Nanobody substitutions against IscU

A methionine in a loop of IscU, the scaffold protein for iron-sulfur cluster assembly, is the most distinctive residue of this site. The starting nanobody surrounds it with side chains from CDR1, CDR3 and the framework. All structures and binding outcomes here are computed estimates, and none has been measured.

Target sequence: MDSGIEIEKTMSDLNDLYHQLIIDHGRNPRHFGRLEMPTHTHEGYNPLCGDRLTVFFQEKNGVITDARFEGSGCAISMASASLMMEALKGKSIQAAEILFSQFHDLVTGTKRETAQLGKLAVLAGVAEYPARVKCATLCWHTALAALHHNTTTLVKTE

Starting nanobody: QVQLQESGGGLVEAGGSLRLSCLGSGLTSSFASMGWFRQAPGKEREFVASIIESGSFTNYADSVKGRFTISRDNAKNTVYLQMSSLKPEDTAVYYCAGTTLSGDRVWGQGTQVTVSS

The two are predicted to dock like this:
Amino acid sequence: MDSGIEIEKTMSDLNDLYHQLIIDHGRNPRHFGRLEMPTHTHEGYNPLCGDRLTVFFQEKNGVITDARFEGSGCAISMASASLMMEALKGKSIQAAEILFSQFHDLVTGTKRETAQLGKLAVLAGVAEYPARVKCATLCWHTALAALHHNTTTLVKTE
Amino acid sequence: QVQLQESGGGLVEAGGSLRLSCLGSGLTSSFASMGWFRQAPGKEREFVASIIESGSFTNYADSVKGRFTISRDNAKNTVYLQMSSLKPEDTAVYYCAGTTLSGDRVWGQGTQVTVSS
């Protein structure tokens, strides 16, 4: 067995794993749906690709106790929303802001560190595709808009 | 304490219409969302409809979509449920609910709606 072939296969297997995680969360998003009586909700729209989603949060004493979303979009936007909702449930609003800053640095290529990102690190490859940064961050901008106030303002990535 | 008071329940024939109202107490004038649940005899309480403070988001159970309309008058701290095309299966006690800005759930005492065939 050629060690060069095994090395390339191993790198291909890791890339396949990240691809499979993105496909899974894009097709089977976690936390998908509406909350019946949310404390915060906001709509987000990416005019470049037509991604549209609405986020719903239950917040009590500064902590996100439940999180849901619905909408449609590309695999990156849906997977990012799914992974975001998993990451945000149980966090304070301040921790959510910090997590978004770290995620944004990752997907823009500003920083490559993934220590605090958990499963969100699967989206690191977005940094190579600037058009996909808006797909990956739409749900995050929409979530922070919702959590800062219960507003009617449509969040856009432009 | 914050209180919710329903009104407008009653007896109505199938195919008819009824408007429910829910008034919030003056001590707490703001709810992040308000809505309606219902409970038929021997069944669990189920979600009917909700609306956020701004009015820009409404949510309906599938069983009532297209027949019921929720609206809100924030100046009166009141939410309304306009029910149309009523069916016998809509017979239930209807409860107003609100989620305060601090995340607490508040319930009304309920109002009976009976739809005769």
């Amino acid at each position: 067995m050629d060690s060069g072939i095994e090395i390339e296969k191993t790198m291909s297997d890791l890339n396949d794993l990240y691809h499979q995680l993105i496909i899974d969360h894009g097709r089977n998003p976690r936390h998908f749906g509406r909350l019946e009586m949310p404390t915060h909700t906001h709509e987000g729209y990416n005019p470049l690709c037509g991604d549209r989603l609405t986020v719903f949060f239950q917040e009590k004493n500064g902590v996100i106790t439940d999180a849901r979303f619905e909408g449609s979009g590309c695999a990156i936007s849906m997977a990012s929303a799914s992974l975001m909702m998993e990451a945000l449930k149980g966090k304070s609003i301040q921790a959510a802001e910090i997590l978004f800053s770290q995620f944004h640095d990752l997907v823009t290529g500003t920083k490559r560190e993934t220590a605090q990102l958990g499963k969100l690190a699967v989206l690191a490859g977005v940094a190579e595709y600037p058009a996909r940064v808006k797909c990956a961050t739409l749900c995050w901008h929409t979530a922070l808009a919702a959590l800062h106030h219960n507003t009617t303002t449509l969040v856009k990535t432009e | 304490q914050v209180q919710l008071q329903e009104s407008g329940g009653g007896l109505v024939e199938a195919g008819g219409s009824l408007r429910l109202s829910c008034l919030g107490s003056g001590l707490t004038s703001s709810f992040a969302s308000m809505g309606w649940f219902r409970q038929a005899p021997g069944k669990e309480r189920e979600f009917v409809a909700s609306i956020i403070e701004s009015g820009s988001f409404t949510n309906y159970a599938d069983s009532v979509k297209g027949r019921f309309t929720i609206s809100r008058d924030n100046a009166k701290n009141t939410v309304y449920l306009q029910m149309s095309s009523l069916k016998p299966e809509d017979t239930a006690v209807y409860y107003c609910a609100g989620t305060t800005l601090s995340g607490d759930r508040v319930w009304g005492q309920g109002t009976q709606v009976t739809v005769s065939s």

Numbering runs sequentially along each chain, without an antibody scheme. The methionine is target M37, and binder S33, F37 and R105 lie against it. Binder S50, T99 and S33 hydrogen-bond to the backbone of target E36, M37 and P38, respectively. Each round makes a substitution in the template, the best design so far, and is judged against it.

The first round makes F57L in CDR2, and the model finds the nanobody less likely to bind. The phenylalanine rests against target R34, T41 and F56. Leucine keeps T41 and F56 but loses R34, and binder N59 also loses its hydrogen bond to that arginine. A flat ring probably spans this patch better than a shorter, branched chain.

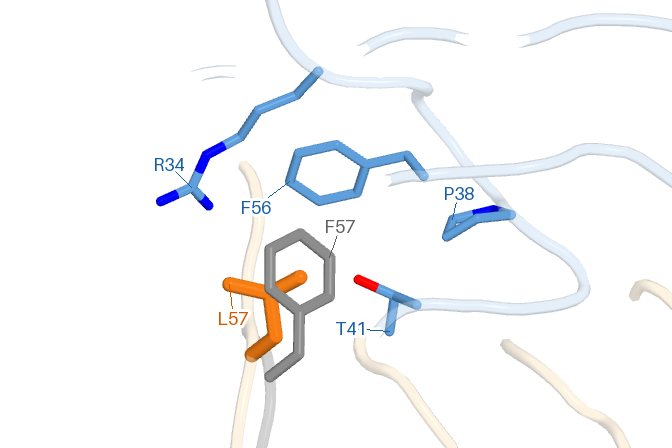
F57L near target R34, P38, T41 and F56, with the old side chain gray, the new one orange and target residues blue. Each close-up shows one of several predicted models, with close polar atoms joined by dashes; the text goes by what most predictions agree on, which may be fewer bonds.

S54R, also in CDR2, is favored by the calculation. Serine has no lasting contact, whereas arginine reaches target H149 and hydrogen-bonds to its backbone. Binder I52 gains contact with target P38 and binder F57 with target T54, though the bond from binder N59 to target R34 goes. The extra reach may help, as may the adjustments around it. R54 enters the template.

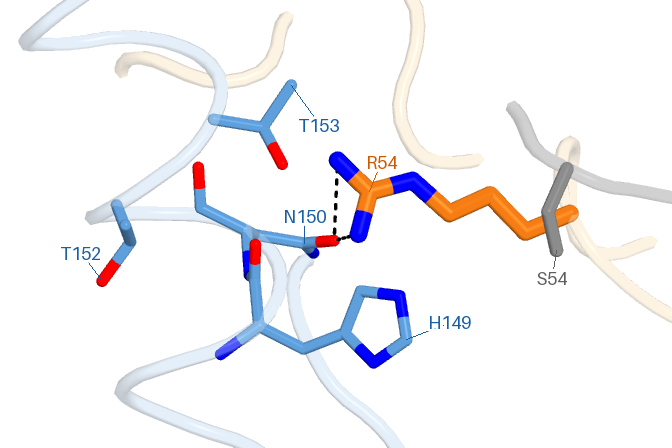
S54R with target H149, N150, T152 and T153.

D104N in CDR3 leaves the predicted chance of binding about the same. The aspartate's salt bridge with target K60 becomes a hydrogen bond from asparagine. A neutral polar partner appears sufficient for this lysine, and the template keeps D104.

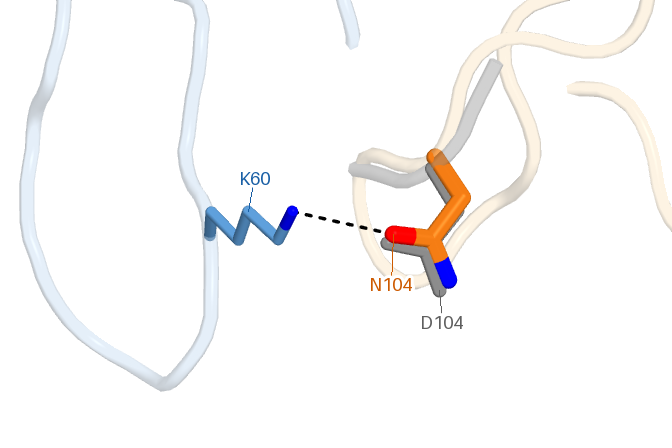
D104N with target K60.

With G35D in CDR1, the nanobody is far less likely to bind, by the model. The glycine only grazes target M37, and the variant cannot be placed reliably on the target. Aspartate may crowd the methionine while bringing a charge close to its nonpolar side chain.

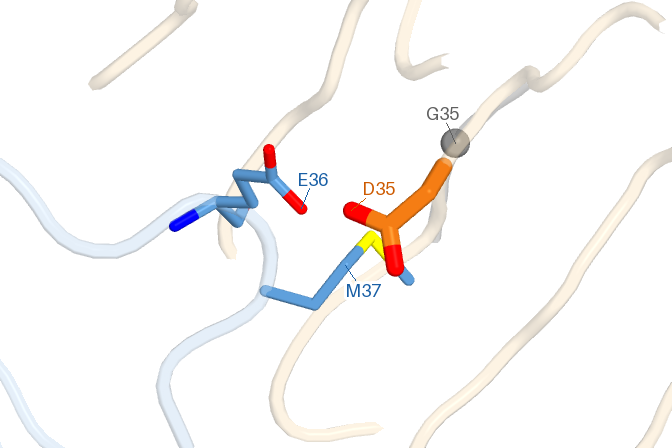
G35D laid onto the earlier design's pose, with target E36 and M37.

The calculation strongly disfavors G35T. Threonine is uncharged, yet it too yields no dependable complex. This points to size: glycine, having no side chain, may leave the room that target M37 needs.

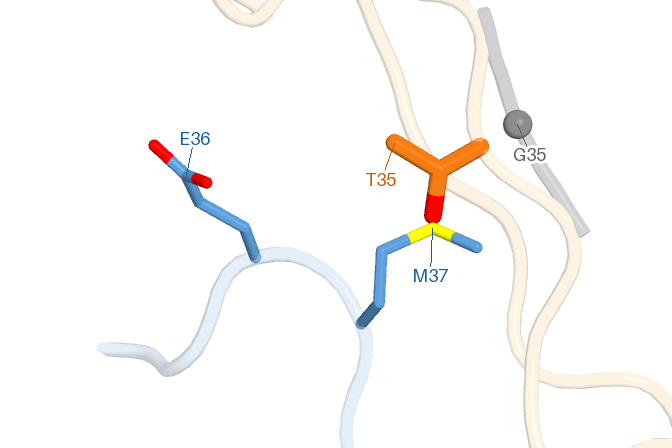
G35T laid onto the earlier design's pose, with target E36 and M37.

I52H in CDR2 makes binding more likely in the model. Histidine retains the isoleucine's contacts with target P38 and T41 and adds a hydrogen bond to the backbone of target T39. Its ring offers both a packing surface and polar nitrogens, which plausibly suits a spot where backbone is accessible. H52 is carried forward.

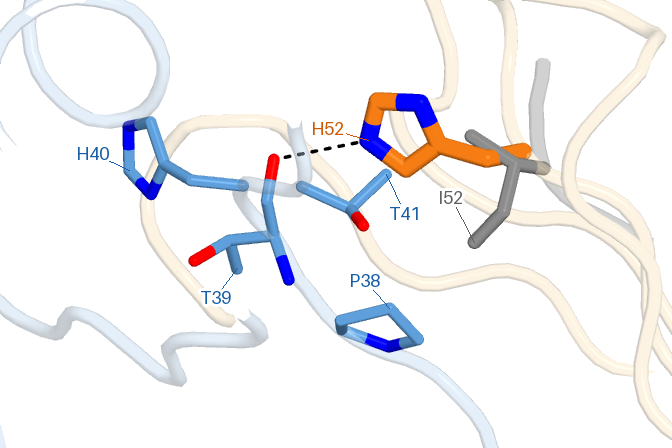
I52H with target P38, T39, H40 and T41.

T99I in CDR3 is heavily disfavored by the calculation. Threonine touches target M37 and hydrogen-bonds to its backbone, while the isoleucine variant has no trustworthy pose. Isoleucine is similarly branched but larger and without a hydroxyl, so a lost bond, crowding or both could be responsible.

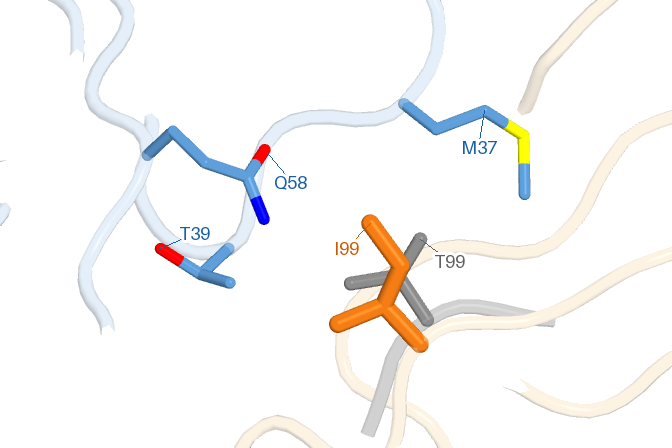
T99I laid onto the earlier design's pose, with target M37, T39 and Q58.

S102K in CDR3 makes little difference to the prediction. Serine and lysine alike only brush target E59, K60 and N61, and the new positive charge forms no salt bridge with the glutamate. The position seems peripheral, and S102 stays.

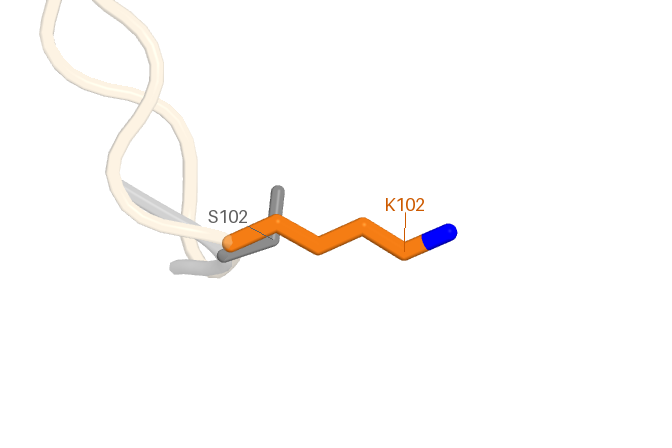
S102K, with no target residue close enough to be drawn.

The calculation is about neutral on F57Y. In the current template, the phenylalanine lies against target T41, H42, E43 and T54. Tyrosine instead meets target R34, T41 and F56, as phenylalanine does in the starting design. Either ring appears able to cover this surface, with no evident benefit from the hydroxyl, so F57 remains.

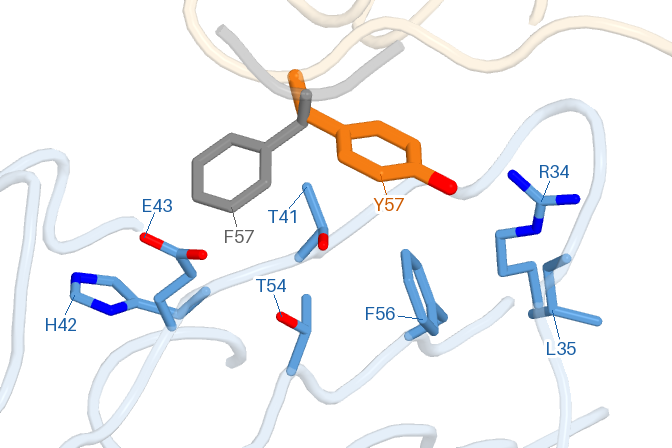
F57Y with target R34, T41, H42, E43, T54 and F56.

G35R leaves the nanobody much less likely to bind, according to the model. The glycine's light touch on target M37 again gives way to an uncertain pose. Acidic, neutral and basic replacements fare alike, which suggests a lack of space whatever the charge.

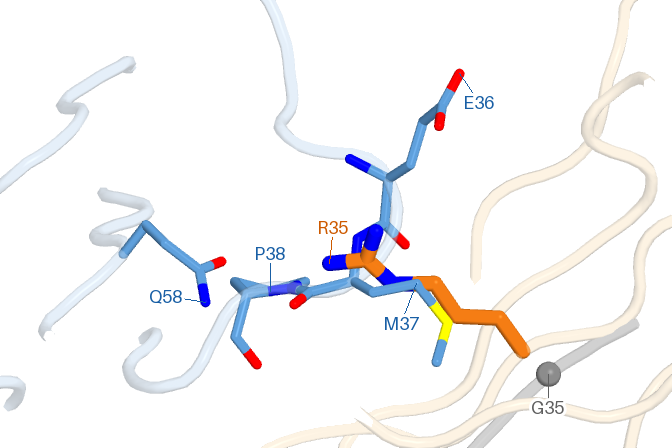
G35R laid onto the earlier design's pose, with target E36, M37, P38 and Q58.

For S33M in CDR1, the computed chance of binding drops sharply. Serine sits against target M37 and hydrogen-bonds to the backbone of target P38, but the variant finds no reliable placement. Methionine lacks the hydroxyl and is probably too long for such close quarters.

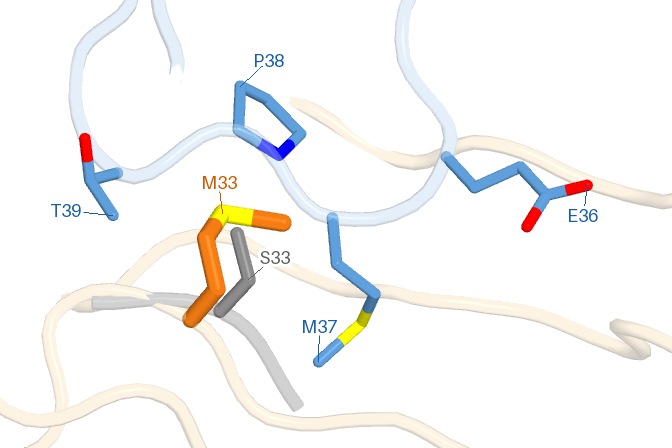
S33M with target E36, M37, P38 and T39.

R54V is about as likely to bind as the template, by the model. The arginine by now only skims target T152, and valine makes contact with target T151. Arginine's length and charge therefore seem dispensable in this template, despite the earlier gain over serine. R54 is retained.

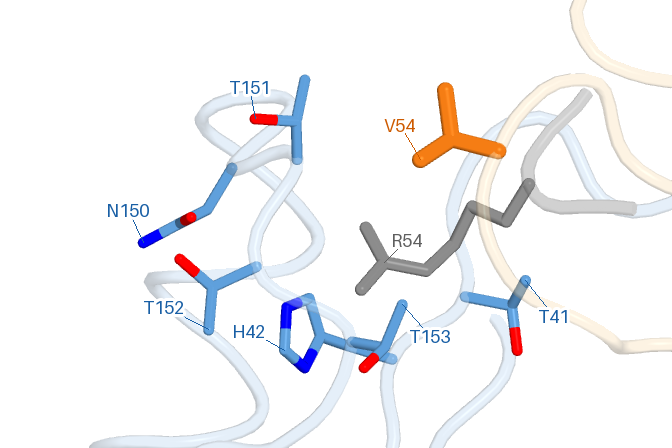
R54V with target T41, H42, N150, T151, T152 and T153.

S33I is strongly disfavored in the calculation. With the serine replaced, the model can no longer position the nanobody with confidence. Although isoleucine might seem a natural neighbor for target M37, it adds bulk and has no hydroxyl for the backbone of target P38, and either could explain the result.

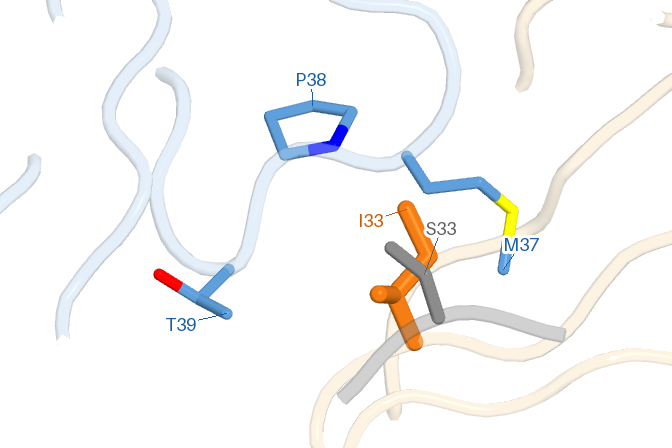
S33I with target M37, P38 and T39.

F57P lowers the modelled likelihood of binding. Of the phenylalanine's contacts with target T41, H42, E43 and T54, proline keeps only T41, and binder H52 loses touch with target P38. As with leucine, less surface is covered, and proline's constrained backbone may also disturb CDR2.

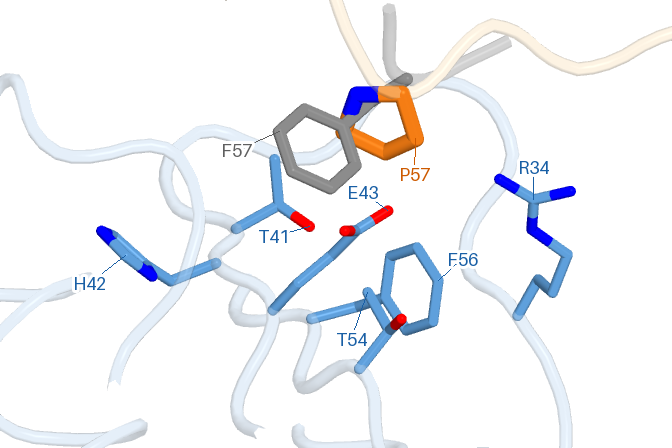
F57P with target R34, T41, H42, E43, T54 and F56.

The calculation favors L101K in CDR3. Leucine is only marginally in contact with target H149, and lysine just as marginally with target E59. Elsewhere, binder R54 gains a hydrogen bond to the backbone of target T41. The lysine's own contacts do not explain the gain, which may be indirect. K101 joins the template.

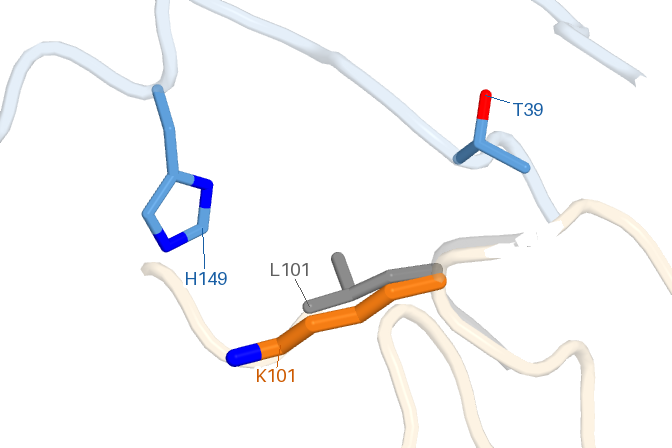
L101K with target T39 and H149.

After G55S in CDR2, the nanobody is neither more nor less likely to bind, by the model. Neither residue holds a contact with the target. The adjacent binder R54 loses its backbone bond to target T41 and its contact with target H42 at no clear cost, so that bond is a doubtful explanation for the previous round. G55 stays.

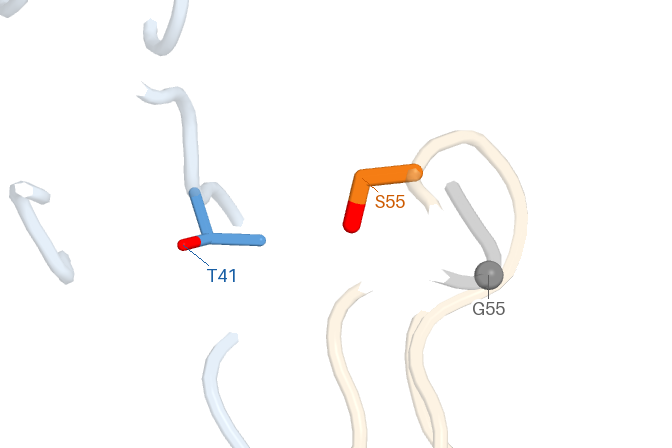
G55S with target T41.

S33R makes binding far less likely in the calculation. The serine fits against target M37 and bonds to the P38 backbone, whereas the arginine variant has no credible pose. Arginine can donate hydrogen bonds but fares like methionine and isoleucine, suggesting that small size matters here.

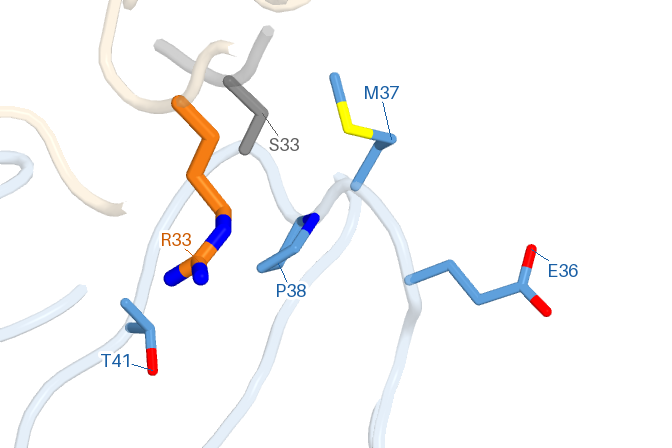
S33R with target E36, M37, P38 and T41.

The best design overall carries S54R, I52H and L101K. By the model it is far more likely to bind than the starting nanobody, and its interface is predicted with confidence.

Final nanobody: QVQLQESGGGLVEAGGSLRLSCLGSGLTSSFASMGWFRQAPGKEREFVASIHERGSFTNYADSVKGRFTISRDNAKNTVYLQMSSLKPEDTAVYYCAGTTKSGDRVWGQGTQVTVSS

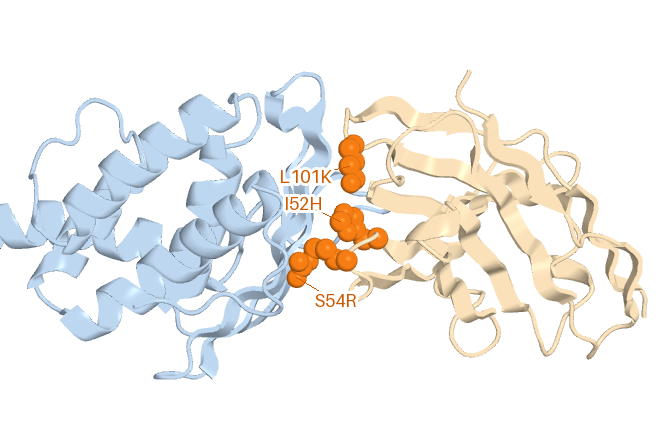
The final complex, with the target pale blue, the binder pale orange and side chains that differ from the start as orange spheres.

The predictions favor a binder that leaves room for target M37 and hydrogen-bonds to the backbone from E36 to T39. That means glycine at binder position 35, small hydroxyl-bearing side chains at 33 and 99, and histidine at 52, which both packs and bonds. Binder F37, A97 and R105 also contact the methionine, and F47 and S50 meet target E36, though these positions are untested.

Next to target T41, the calculation prefers an aromatic ring at binder position 57, either phenylalanine or tyrosine. The edges are more permissive: arginine or valine serves at 54, aspartate or asparagine at 104 opposite target K60, and the changes tried at 55 and 102 matter little. Lysine is favored over leucine at 101 for unclear reasons. The substitutions to avoid, by these predictions, are those that remove the aromatic ring at 57 and, above all, those that put larger side chains at 33, 35 or 99.